Q: What surface does this minibinder cover on its target, a response regulatory domain-containing protein?

Target: MPKILLVGQDVRLLGTRAAVLRKTRAQVNYCLGSQAVGRVKSERPDLVVLCHSLLEGEAESIADDIRKCCKTTKVLMVLSEAGTEFPLQDGKFDAICLSRPDRLIACAKGLLGGPLPHCVQGMKGNGEATLAP

Starting binder: MSKEKEKEFEKIVDELEEEFIKNGLLTGGISEKEAIKKVKKEAKELAGLDKEVLKYFIKVLIKYYSGVPLSETEKEILWNIAFLILINKQ

A: Mainly a helical face running from the target's Arg12 to Lys23, with nonpolar Leu13, Ala19 and Val20 among polar neighbours, plus a patch around Pro101 and Ile105. The binder meets it with its third and fourth helices. All structures and binding effects here are computed, not measured. Each step is compared with the parent sequence, the best design so far.

Q: What's the binding outcome of changing the binder's tyrosine 56 to aspartate and isoleucine 77 to asparagine?

A: A predicted reduction. Tyr56 packs on the target's Arg12, and Ile77 on Arg12, Leu13 and Thr16. The variant has no reliable pose, but smaller polar side chains plausibly cover this patch poorly.

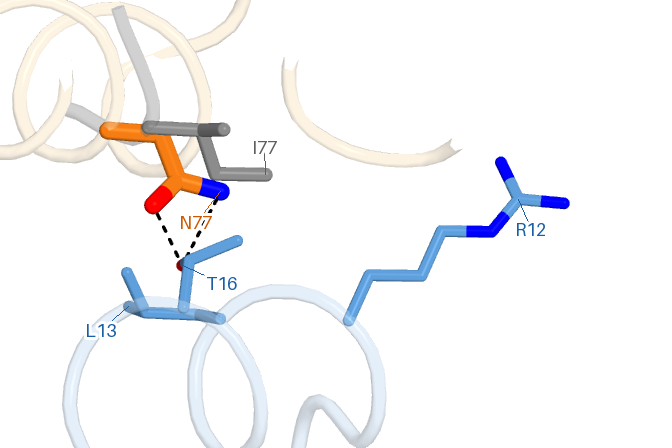
Isoleucine 77 to asparagine beside Arg12, Leu13 and Thr16, with the old side chain gray, the new one orange and target residues blue. Each close-up shows one of several predicted models, with close polar atoms joined by dashes; the text goes by what most predictions agree on, which may be fewer bonds.

Q: What happens with phenylalanine 57 to leucine, tryptophan 79 to tyrosine and phenylalanine 83 to threonine?

A: Predicted binding gets much weaker, with no dependable placement. In the parent, Phe57 rests on the target's Thr16, Trp79 grazes Pro101, and Phe83 covers Val20, Pro101, Asp102 and Ile105. Threonine is probably too small for that largely nonpolar patch, though all three side chains shrink.

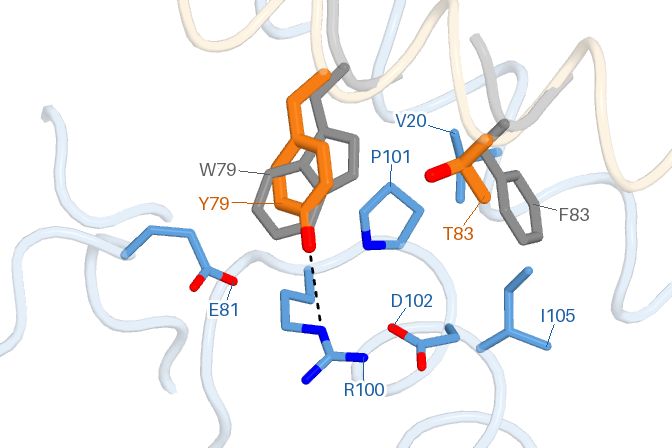
Phenylalanine 83 to threonine and tryptophan 79 to tyrosine near the target's Val20, Pro101 and Ile105.

Q: Do glutamate 76 to serine and isoleucine 77 to glutamate strengthen the binder's hold?

A: No, it is predicted to be far weaker, and the pose is uncertain. Glu76 forms a salt bridge with the target's Arg17 and a hydrogen bond with His52. Serine lacks that charge and reach, while glutamate at 77 would put charge against the target's nonpolar Leu13.

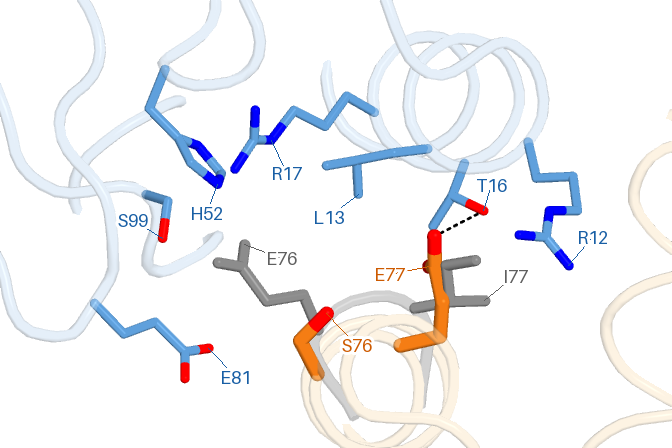
Isoleucine 77 to glutamate and glutamate 76 to serine near the target's Leu13, Arg17 and His52.

Q: Does the binder stick better with valine 53 to serine, phenylalanine 57 to leucine and phenylalanine 83 to tyrosine?

A: No, modelled binding is worse. Val53 packs on the target's Gly15 and Thr16, with Phe57 also on Thr16, so smaller replacements may loosen the third helix's fit. Without a trustworthy pose, the effect of adding a hydroxyl at 83 is unclear.

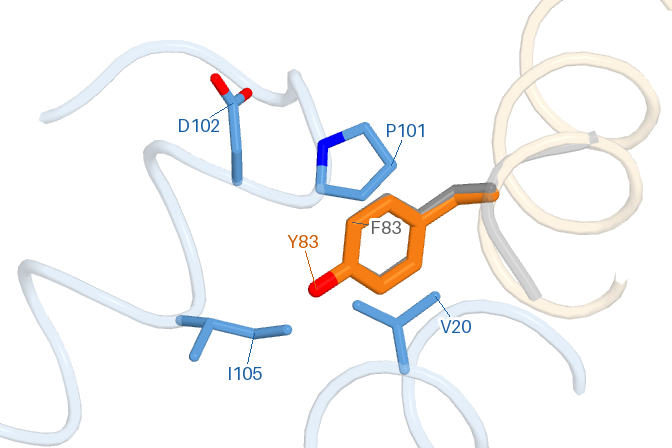
Phenylalanine 83 to tyrosine beside the target's Val20, Pro101, Asp102 and Ile105.

Q: What would you anticipate from isoleucine 21 to leucine, threonine 73 to isoleucine and leucine 86 to asparagine?

A: A predicted improvement, so all three carry forward. Thr73 only brushes the target's Asp10, Arg12 and Leu13, whereas Ile73 packs on Asp10 and Leu13. The binder's Glu76 also gains a hydrogen bond to the target's Ser99. Added nonpolar surface at 73 is a plausible cause, since positions 21 and 86 make no lasting contact, but it isn't isolated.

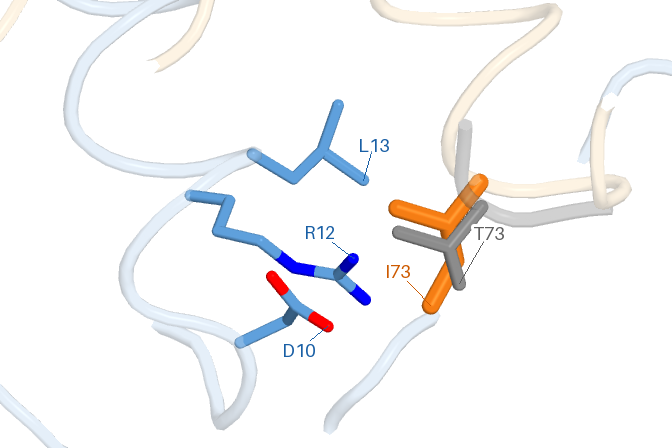
Threonine 73 to isoleucine beside the target's Asp10, Arg12 and Leu13.

Q: What is the expected outcome of valine 53 to serine, glutamate 76 to tyrosine and leucine 84 to tryptophan?

A: Likely impaired relative to the parent sequence. Tyr76 packs broadly and hydrogen-bonds to the backbone of the target's Glu81, but gives up glutamate's bonds to Arg17, His52 and Ser99. Ser53 only skims the target, and Trp84 keeps Leu84's contacts with Ala19 and Lys23 while losing Val20. The new contacts apparently don't compensate.

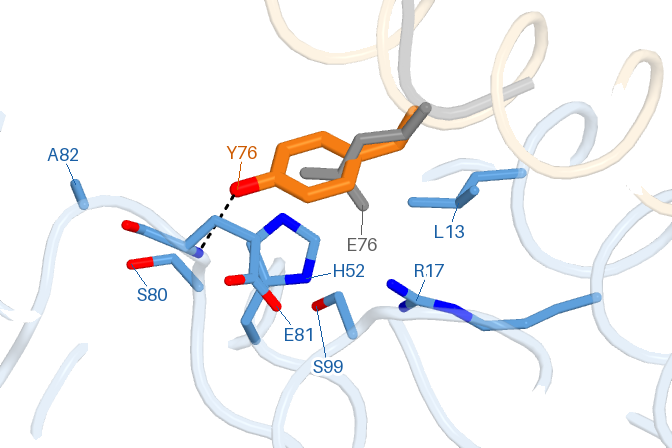
Glutamate 76 to tyrosine among the target's Arg17, His52, Glu81 and Ser99.

Q: What's the outcome of tyrosine 56 to glutamate and phenylalanine 57 to methionine?

A: A computed improvement, and both are kept. Like their predecessors, Glu56 packs on the target's Arg12 and Met57 on Thr16, while the binder's Glu74 regains a salt bridge to Arg12. Glutamate may complement arginine with more reach than aspartate, and flexible methionine may fit where branched leucine doesn't.

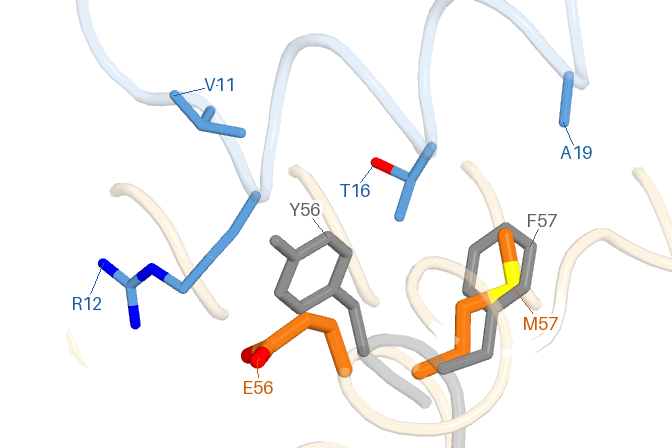
Tyrosine 56 to glutamate and phenylalanine 57 to methionine near the target's Arg12 and Thr16.

Q: What happens if we go with asparagine 80 to histidine and phenylalanine 83 to tyrosine?

A: Predicted binding improves, and both join the parent sequence. His80 retains asparagine's hydrogen bond to the target's Thr16 and its packing on Thr16 and Val20, and also reaches Leu13 and Arg17. Tyr83 covers Val20, Pro101 and Ile105 as phenylalanine does. Histidine's broader polar ring may explain the gain, which comes despite losing the binder's Glu74 salt bridge.

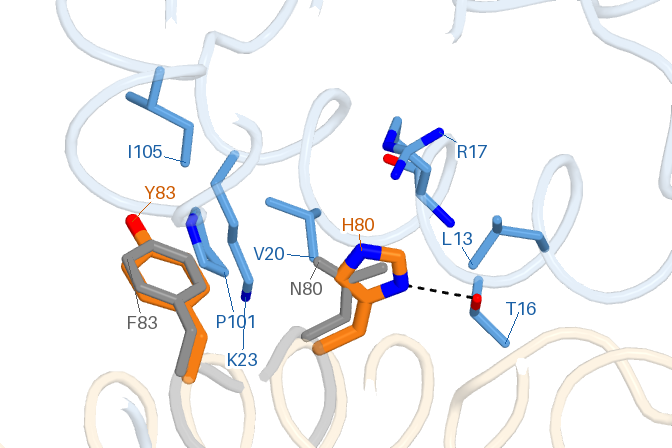
Asparagine 80 to histidine and phenylalanine 83 to tyrosine near the target's Thr16, Val20 and Pro101.

Q: Do glutamate 52 to lysine, leucine 61 to isoleucine and isoleucine 85 to valine strengthen the hold?

A: No, modelled binding gets much weaker. None of these positions touches the target consistently, yet the binder's His80 loses Leu13 and its hydrogen bond to Thr16, and Val53 also slips off Thr16. Altered packing within the binder may shift its helices.

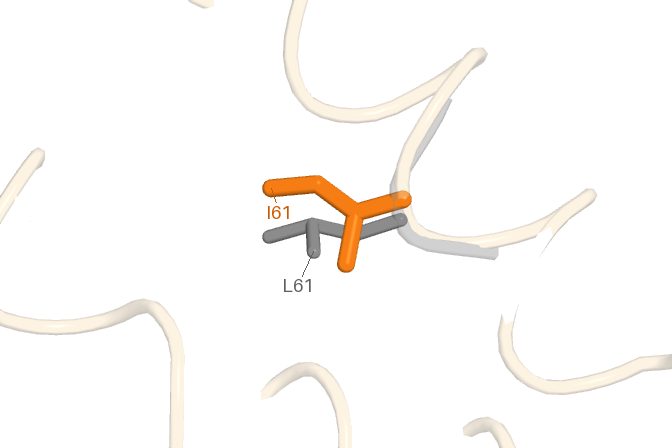
Leucine 61 to isoleucine, with no target residue close enough to draw.

Q: Does it stick better with phenylalanine 20 to methionine, leucine 61 to isoleucine and leucine 84 to phenylalanine?

A: No, the prediction is far worse. Phe84 keeps leucine's contacts with the target's Ala19, Val20 and Lys23, and the other two sit outside the interface. The binder's His80 and Val53 suffer the same losses as in the previous step, casting suspicion on the shared Ile61.

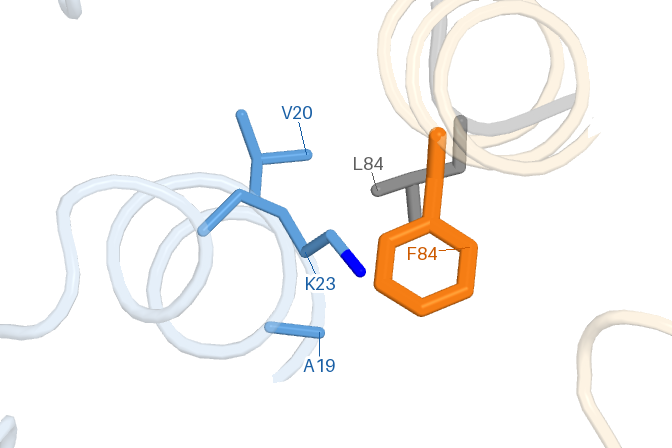
Leucine 84 to phenylalanine beside the target's Ala19, Val20 and Lys23.

Q: What would you anticipate from leucine 84 to phenylalanine with isoleucine 85 to valine?

A: A predicted decline. Position 85 stays off the target and Phe84 has leucine's partners, but the binder's Asn88 loses its hydrogen bond to the target's Lys23. The ring may crowd this end of the interface.

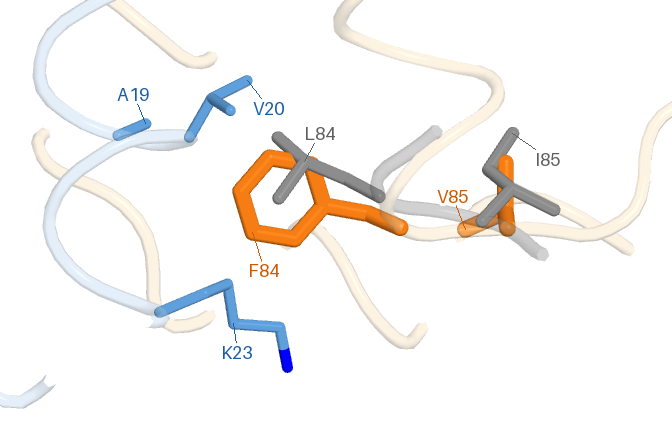
Leucine 84 to phenylalanine and isoleucine 85 to valine near the target's Ala19, Val20 and Lys23.

Q: What is expected from glutamate 76 to lysine, isoleucine 77 to methionine and tryptophan 79 to arginine?

A: Likely impaired binding. Lys76 still bonds to the target's His52 but loses Arg17 and Ser99. Met77 keeps isoleucine's contacts. Trp79 packs on the target's Glu81, Arg100 and Pro101, whereas Arg79 hardly reaches the last two. The binder's His80 also loses its hydrogen bond to Thr16. Positive charges near the target's arginines are probably unfavorable.

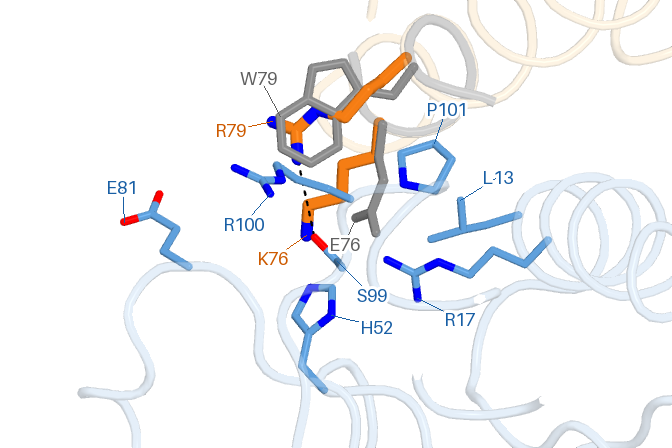
Tryptophan 79 to arginine and glutamate 76 to lysine near the target's Arg17, His52 and Arg100.

Q: What's the outcome of lysine 11 to glutamate and leucine 84 to phenylalanine?

A: A computed reduction. Position 11 lies outside the interface. Phe84 retains its local packing, but the binder's His80 loses the target's Leu13, Tyr83 loses Val20, and Asn88 loses Lys23. A bulkier residue may nudge the fourth helix out of place.

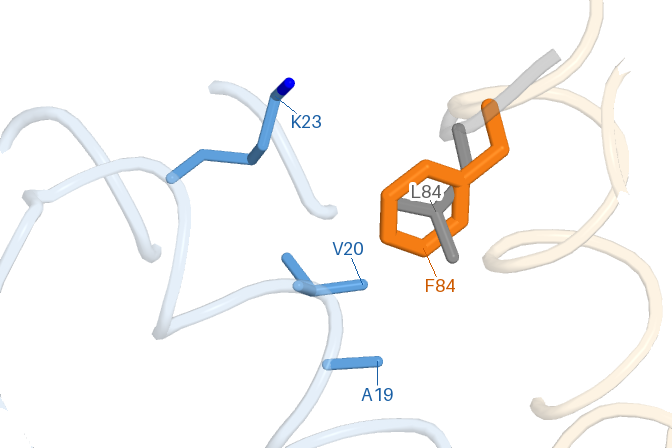
Leucine 84 to phenylalanine against the target's Ala19, Val20 and Lys23.

Q: What happens with leucine 78 to glutamate, tyrosine 83 to aspartate and leucine 84 to methionine?

A: Predicted binding falls sharply. Asp83 keeps only the target's Pro101, losing Val20 and Ile105, and Met84 keeps only Ala19, losing Val20 and Lys23. Position 78 has no stable contact either way. Uncovering nonpolar surface and bringing a charge beside it probably both cost.

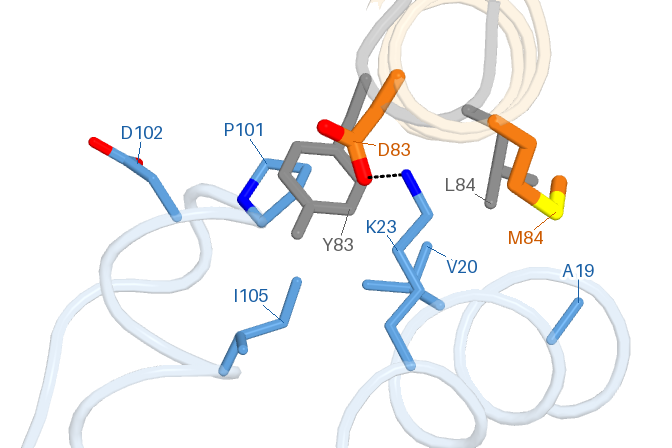
Tyrosine 83 to aspartate and leucine 84 to methionine near the target's Val20, Pro101 and Ile105.

Q: Do isoleucine 30 to glutamate and leucine 84 to phenylalanine strengthen the hold?

A: No, it is predicted to weaken. Position 30 stays clear of the target, and Phe84 keeps leucine's partners. The binder's His80, Tyr83 and Asn88 again lose Leu13, Val20 and Lys23 respectively. New contacts from its Tyr64 and Tyr65 to the target's Leu131 apparently don't make up for that.

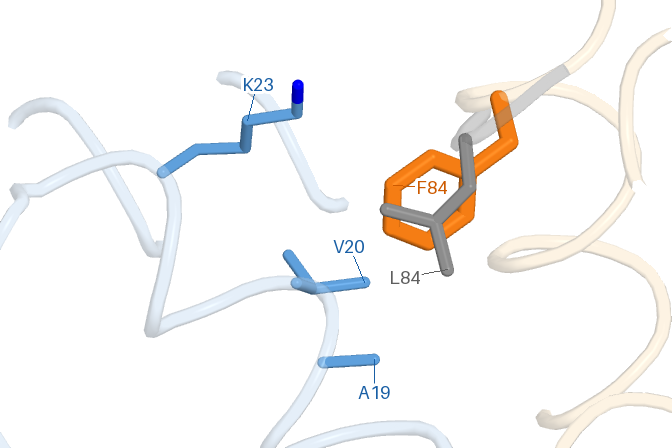
Leucine 84 to phenylalanine next to the target's Ala19, Val20 and Lys23.

Q: Does it stick better with glutamate 56 to tyrosine, isoleucine 77 to tyrosine and tryptophan 79 to glutamate?

A: No, computed binding is much worse, and no convincing pose emerges. The substitutions remove a negative charge beside the target's Arg12, may overfill Ile77's site on Leu13 and Thr16, and take away the ring packed on Glu81, Arg100 and Pro101.

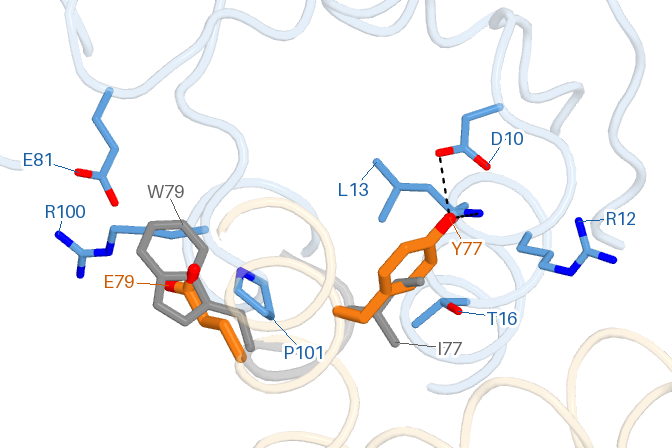
Isoleucine 77 to tyrosine and tryptophan 79 to glutamate near the target's Leu13, Thr16 and Pro101.

Q: Which design comes out best?

A: The one from step eight, with a confidently modelled interface and far better predicted binding than the start. It carries Leu21, Glu56, Met57, Ile73, His80, Tyr83 and Asn86.

Final binder: MSKEKEKEFEKIVDELEEEFLKNGLLTGGISEKEAIKKVKKEAKELAGLDKEVLKEMIKVLIKYYSGVPLSEIEKEILWHIAYLININKQ

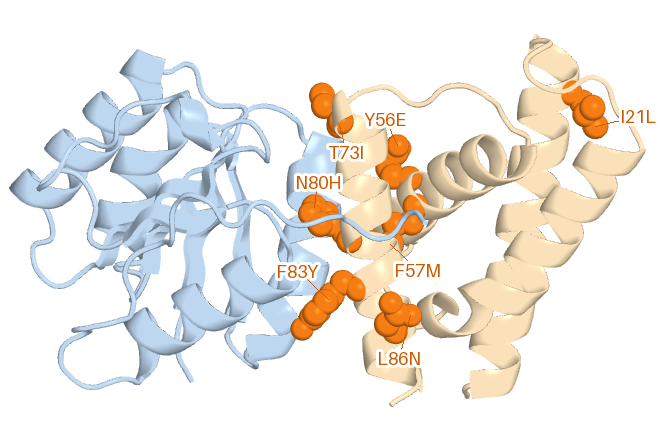
The final complex, with the target pale blue, the binder pale orange and side chains that differ from the start as orange spheres.

Q: What does this target want from a binder?

A: The predictions favor a closely fitted fourth helix: isoleucines at 73 and 77 along the target's Asp10 to Thr16, glutamate at 76 for Arg17, His52 and Ser99, and histidine at 80 bonding to Thr16. They favor aromatic rings at 79 and 83 around the target's Pro101, and leucine at 84 on Ala19 and Val20, with Ile87 and Asn88 meeting Lys23. On the third helix, Val53 and Met57 cover the target's Thr16 while Glu56 meets Arg12.

Because substitutions come in groups, these preferences are inferences. The predictions argue against polar residues at 77, small ones at 83, aromatics at 84, losing the acid at 76, and assuming that positions outside the interface, such as 61, are free to change.